# Fitting a nanobody to a RelE/ParE toxin

How do you cover a greasy patch of protein without stranding the charges around it? Our target, a type II toxin-antitoxin RelE/ParE family toxin from Cytophagales, poses that problem. Its mostly helical site mixes nonpolar side chains with carboxylates, which give up their water reluctantly.

The target sequence: MNYSVKWLPEAEITYAMVIGYLEENWTAKEINSFLNRTDEVISFISRNPKQYLYSKKKEVYRAVVTKQISLYYRIKLKEIELLVFWDSRQNPAKLKV

The starting nanobody: EVQLVESGGGVVQPGGSLRLSCAASGFTLSSSYNYWYRQAAGIERELIASISVSGRTNYVDSVKGRFTISRDNSENTMYLQMNSLRAEDTGLYYCAALYFNTAQGSYRRYWGQGTLVTVSS

Modelled complex:
Amino acid sequence: MNYSVKWLPEAEITYAMVIGYLEENWTAKEINSFLNRTDEVISFISRNPKQYLYSKKKEVYRAVVTKQISLYYRIKLKEIELLVFWDSRQNPAKLKV
Amino acid sequence: EVQLVESGGGVVQPGGSLRLSCAASGFTLSSSYNYWYRQAAGIERELIASISVSGRTNYVDSVKGRFTISRDNSENTMYLQMNSLRAEDTGLYYCAALYFNTAQGSYRRYWGQGTLVTVSS
Repeated sequence: MNYSVKWLPEAEITYAMVIGYLEENWTAKEINSFLNRTDEVISFISRNPKQYLYSKKKEVYRAVVTKQISLYYRIKLKEIELLVFWDSRQNPAKLKV
Repeated sequence: EVQLVESGGGVVQPGGSLRLSCAASGFTLSSSYNYWYRQAAGIERELIASISVSGRTNYVDSVKGRFTISRDNSENTMYLQMNSLRAEDTGLYYCAALYFNTAQGSYRRYWGQGTLVTVSS
């Protein structure tokens, strides 16, 4: 069963921030790799949403997109809500899921 | 409906120039990330140039100094000016836009159909 996927506002904003950073600081290969990897991870989440790391305390899942970037999401009935793209080099206390 | 349409491809001699256009409809091109890709026979489609929402541009080394990506917001159109063309520039050129579709609630990468550039003597 494939879940529908919805990007909540923080996910939209933080994805754009990652793209902006990559465009300012490296090659076209890294931009294209990030775009492709994100599509792949979201596709996998839509098919197998419960197989990633789960935080019972916050009731969210975390999927690794790249070494530095994780995607937090949750499951609502027939829908996946993408919450935030998170750079693991940031202070963990700033993560608001 | 979101649509991208490339034009301006053709046959040109080495050292020549072409200007490709990418007309967007159904969304505002300047509120998206915009890309040119190319695909030579037997090779994966490669990203060759980008222009960001803020207008920052990037190029792969093989086209730097020869190709220029630009955007005309009043015409909702992106361009690729290609100068000093070489045989290895031959291929199918695609424009792409990374756009947050609010009706669908998701980012999507939208593609044109491609325009063929042939550089031959």

All structures and binding effects here are computed, and it would take experiments to confirm them. Numbering runs sequentially along each chain, not by an antibody scheme, and residues are the nanobody's unless assigned to the target. Each mutant is built from, and compared with, the best design so far.

## The acidic side chains and their neighbours

We begin with R56->K + T102->R. In CDR2, R56 rests against target E24; in CDR3, T102 has no lasting contact. The pair is predicted to be beneficial, and we keep both. K56 adds a hydrogen bond to the target's E23 backbone, while R102 forms a salt bridge with target E12. Either could explain the gain.

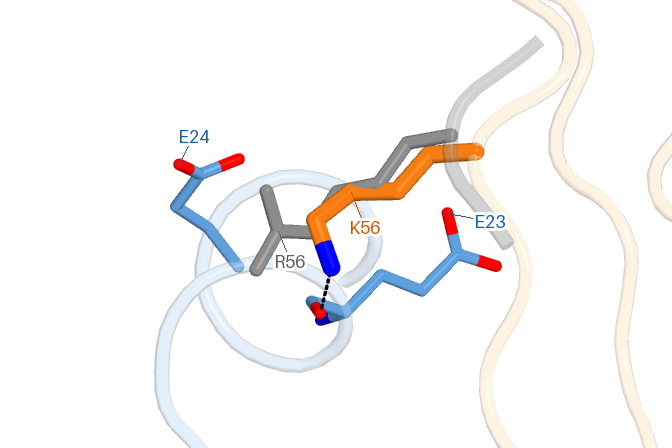
R56->K beside target E23 and E24, with the old side chain gray, the new one orange and target residues blue. Throughout, dashed lines are the polar contacts of just the one model drawn; only those that persist from model to model count as bonds in the text.

Next comes N58->L + R109->H. N58 hydrogen-bonds to the target's E23 backbone, and CDR3's R109 engages target N32, L35, N36 and D39. The predicted effect is deleterious. Leucine merely touches target E23, and histidine retains only a hydrogen bond to target D39. Lost polar bonding at either position may be responsible.

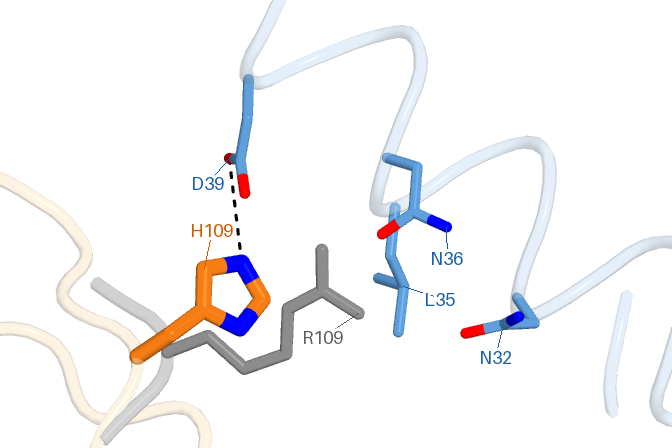
R109->H with target N32, L35, N36 and D39.

In Y35->V + F100->R, we replace a CDR1 ring lying on target L35 and a CDR3 ring lying on target W7 and E12. This is predicted to be strongly deleterious. Valine makes no lasting contact, and arginine keeps only target E12, suggesting that aromatic packing is missed.

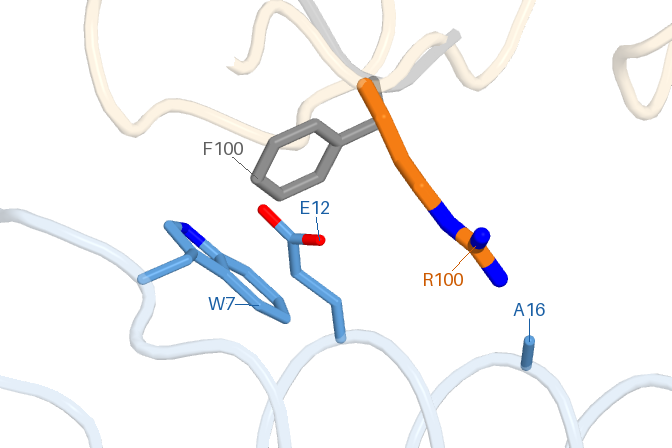
F100->R with target W7, E12 and A16.

K56->R + Y107->F restores arginine near target E23 and E24 and trims a CDR3 tyrosine touching target W7, E12 and Y15. The prediction is neutral. Phenylalanine keeps those neighbours, while position 56 loses its hydrogen bond, apparently at little cost. We retain neither mutation.

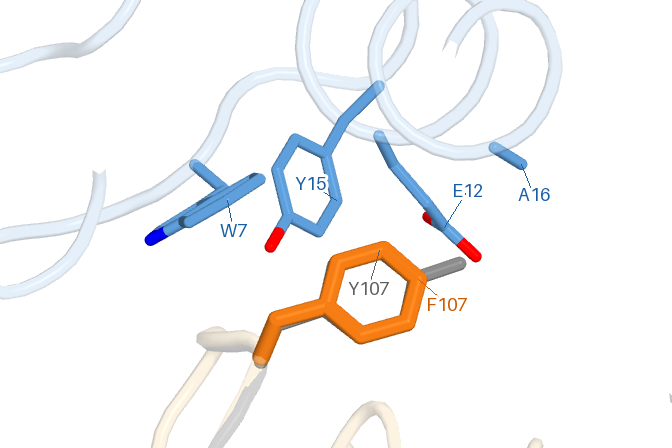
Y107->F with target W7, E12, Y15 and A16.

What about K56->H alone, where lysine contacts target E24 and the E23 backbone? It is also predicted to be neutral, so lysine stays. Histidine makes the same contacts. Such tolerance hints that R102 supplied the first mutant's gain.

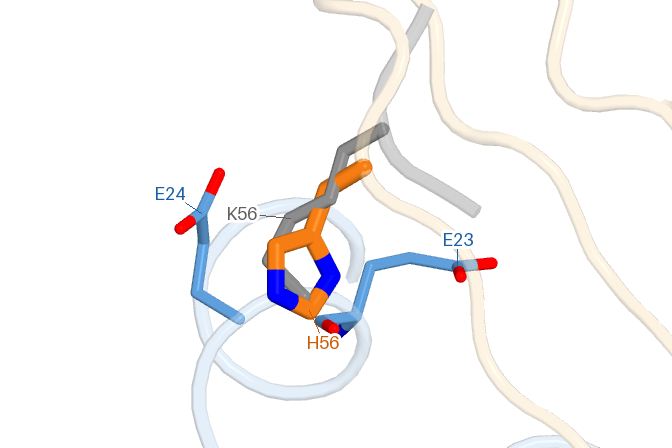
K56->H beside target E23 and E24.

## CDR3 and the surface around target W7

L98->I + R102->Q alters a leucine seated on target Y15 and I19, and the arginine paired with target E12. This mutant is predicted to be deleterious. Isoleucine, branching closer to the backbone, meets target L35 instead, and glutamine only grazes target E12. Shape, charge or both could matter.

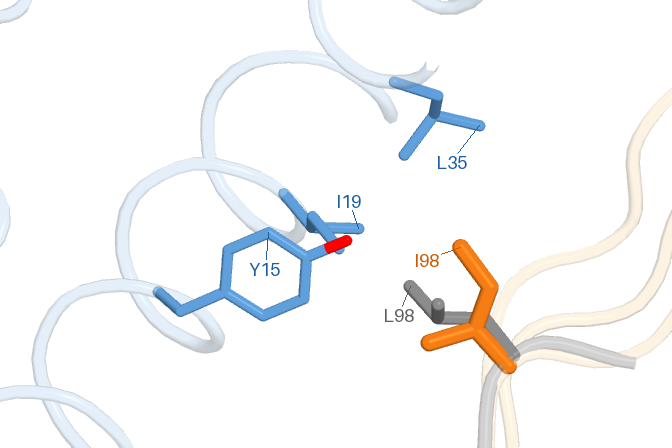
L98->I with target Y15, I19 and L35.

Now take F100->M + Y107->N. Both rings touch target W7 and E12, and the tyrosine also reaches target Y15. The prediction is deleterious. Methionine shifts to target A16, asparagine disengages, and G105 loses its backbone bond to target W7. Although R108 takes over R102's salt bridge, the rearranged loop probably fits less well.

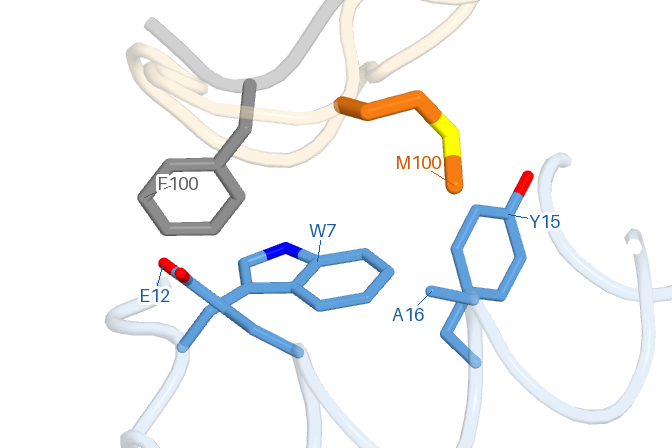
F100->M with target W7, E12, Y15 and A16.

Y107->F by itself removes the hydroxyl from the ring facing target W7, E12 and Y15. Its predicted effect is neutral, and we leave it behind. The ring's contacts persist, so the hydroxyl seems dispensable.

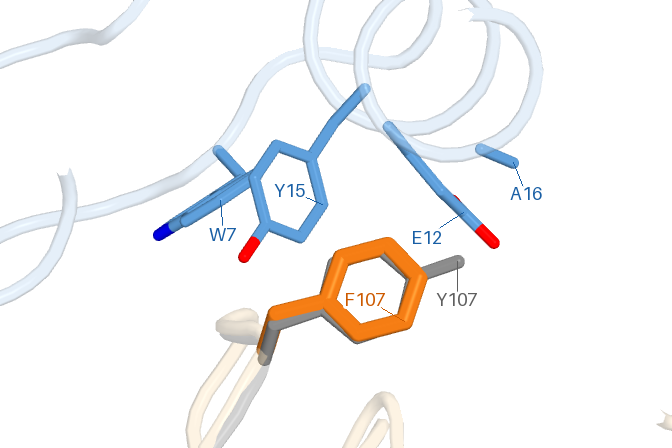
Y107->F among target W7, E12, Y15 and A16.

## The CDR2 and CDR3 ends of the site

Over in CDR2, S52->H + Y59->W enlarges residues that just brush target E23 and A28, respectively. The mutant is predicted to be neutral and is not kept. Histidine stays peripheral, W59's backbone bonds to target W26, and Y33 slips off target E23, perhaps an even trade.

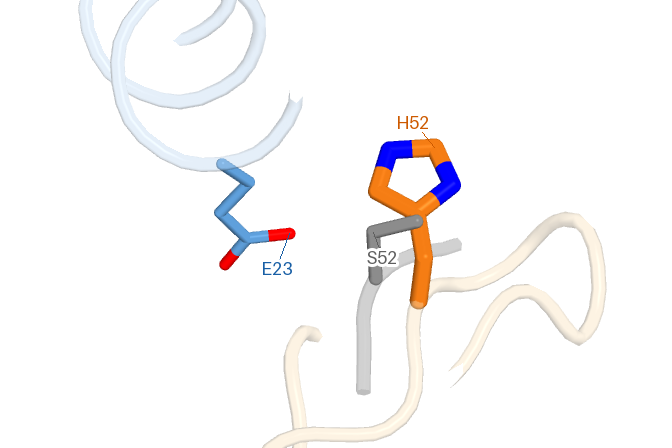
S52->H beside target E23.

With Y107->W, we enlarge the ring against target W7, E12 and Y15. The change is predicted to be beneficial and joins the best design so far. Tryptophan covers target W7, Y15 and now A16, and hydrogen-bonds to the target's E12 backbone; Y33 also gains a bond to the target's A16 backbone. A broad ring carrying an NH donor plausibly suits this mixed surface.

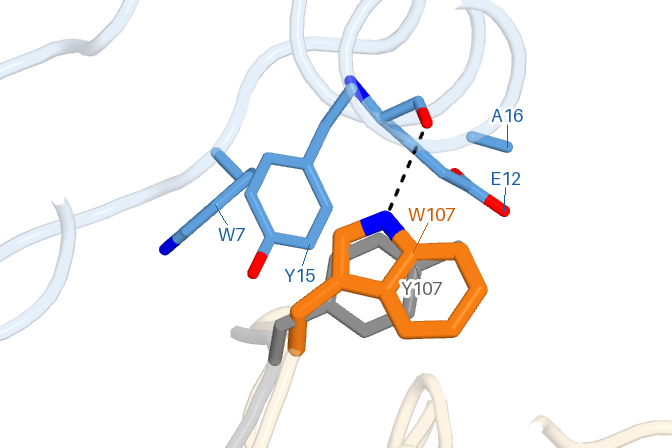
Y107->W with target W7, E12, Y15 and A16.

L98->W + G105->F adds bulk where leucine meets target Y15 and I19 and where glycine's backbone bonds to target W7. Here the prediction is strongly deleterious. F105 preserves that bond and touches target K6, but W98 moves to target L35. Tryptophan may not fit leucine's seat, or the loop may miss glycine's flexibility.

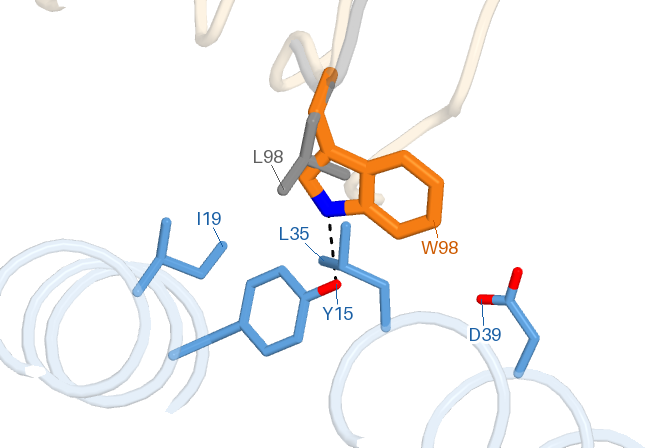
L98->W with target Y15, I19, L35 and D39.

Consider S52->R + W107->I. Serine now leans on target E23, and tryptophan spans target W7, E12, Y15 and A16. The pair is predicted to be strongly deleterious. Arginine gains salt bridges to target E23 and E24, but isoleucine loses target A16 and the E12 backbone bond, and L98 leaves target I19. Added charge pairing apparently cannot offset the poorer fit.

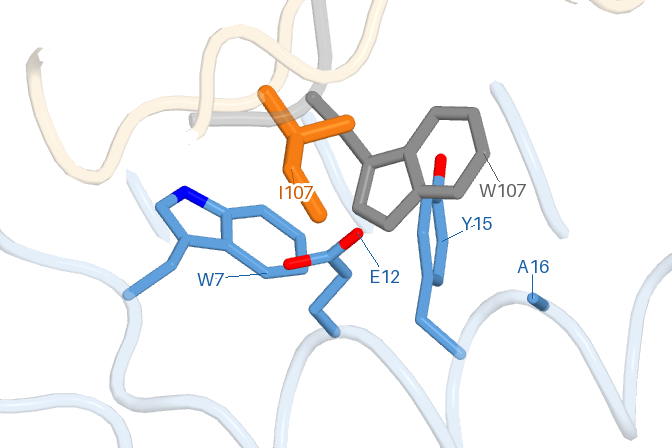
W107->I with target W7, E12, Y15 and A16.

F100->K swaps the ring on target W7 and E12 for a flexible cation. The predicted result is deleterious. Lysine forms a salt bridge with target E12 but abandons target W7, and hydrogen bonds from Y33 and G105 disappear. This single mutation suggests the ring is worth more here than a charge pair.

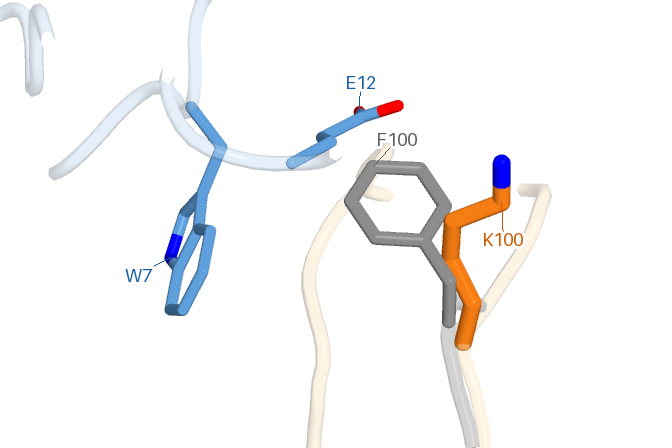
F100->K beside target W7 and E12.

## The helical face and its edges

L98->W + W107->I changes two neighbours of target Y15, the first also touching target I19, the second target W7, E12 and A16. This is predicted to be strongly deleterious. No reliable bound arrangement emerges, so contacts cannot tell us why.

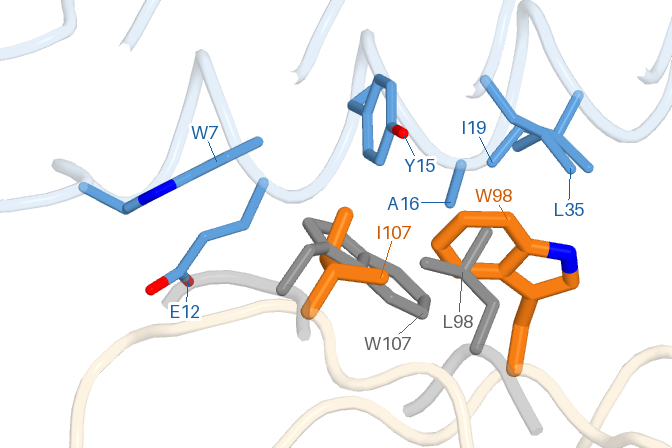
L98->W + W107->I with target W7, E12, Y15, A16, I19 and L35.

W107->L + R109->N replaces that same tryptophan and the arginine reaching target N32, L35, N36 and D39. Again the prediction is strongly deleterious. The nanobody cannot be placed with confidence, possibly because two anchors go at once.

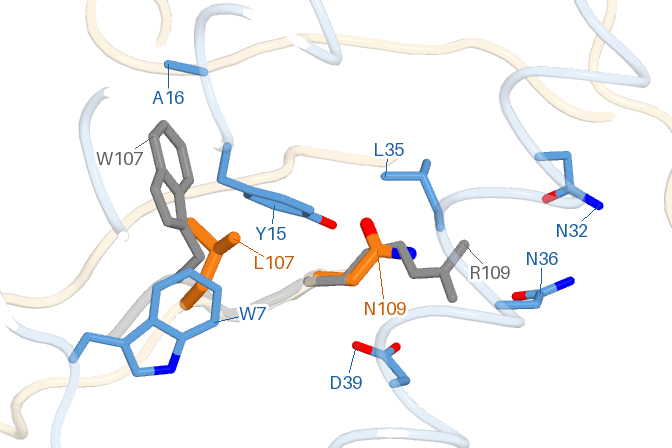
W107->L + R109->N with target W7, Y15, A16, N32, L35, N36 and D39.

In S52->T + N101->D, the serine touches target E23, while the CDR3 asparagine has no regular target partner. The mutant is predicted to be beneficial, and both mutations carry forward. T52 still touches target E23, and D101 remains unengaged. Elsewhere, L47, S50 and Y59 pick up target W26, while Y33 and G105 lose hydrogen bonds. The nanobody may settle differently, but the contacts offer no clear explanation.

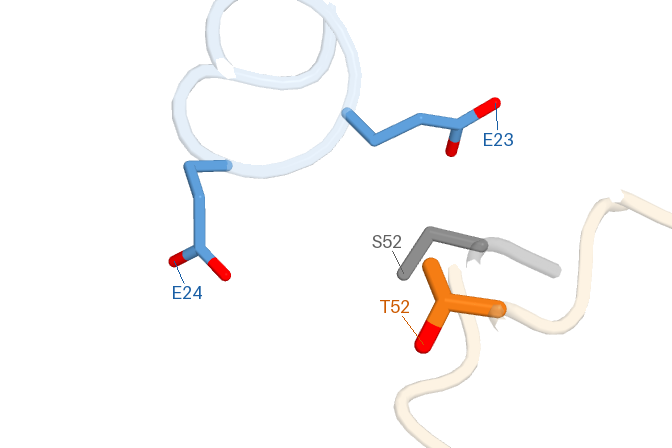
S52->T beside target E23 and E24.

L98->W + G105->T replaces the leucine on target Y15 and I19 and a glycine now only skimming target W7. The predicted effect is strongly deleterious. Threonine restores the backbone bond to target W7, but W98 turns to target L35, and L47 and S50 lose target W26. Every mutant containing W98 fares badly, which points to its bulk, though none tests it alone.

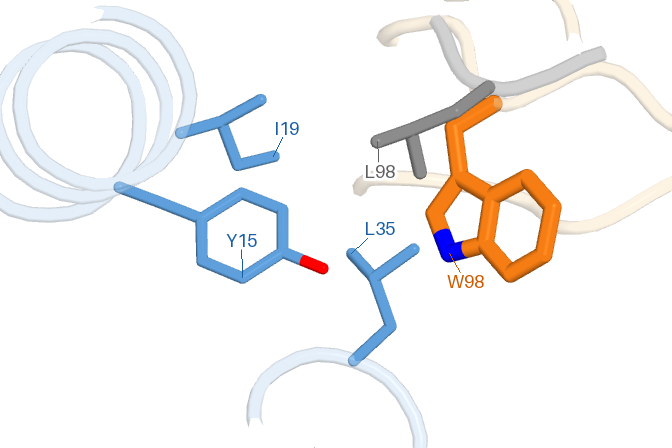
L98->W with target Y15, I19 and L35.

## What this target wants

The best design overall carries S52->T + R56->K + N101->D + T102->R + Y107->W and is predicted to be far better than the start, with a confidently modelled interface.

Its sequence: EVQLVESGGGVVQPGGSLRLSCAASGFTLSSSYNYWYRQAAGIERELIASITVSGKTNYVDSVKGRFTISRDNSENTMYLQMNSLRAEDTGLYYCAALYFDRAQGSWRRYWGQGTLVTVSS

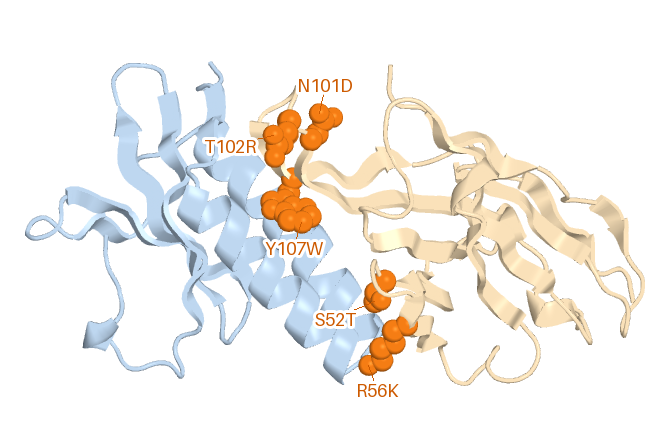
The final complex, with the target pale blue, the nanobody pale orange and mutated side chains as orange spheres.

The predictions favor aromatic rings against target W7: phenylalanine at 100 and, most clearly, tryptophan at 107. They also appear to favor leucine at 98, on target Y15 and I19, and arginine at 109, reaching target N36 and D39, although that evidence comes from paired mutations.

Around these, Y33, Y35, Y37 and L47 cover the helical face, while S50, T52 and N58 offer compact polar partners to target E23. Position 56 accepts lysine, arginine or histidine. Arginine may help at 102, though its salt bridge is absent from the final model.

The predictions argue against bulk at 98, nonaromatic residues at 107 and shorter side chains at 109. And however acidic this site looks, they discourage giving up a well-seated ring to gain a salt bridge.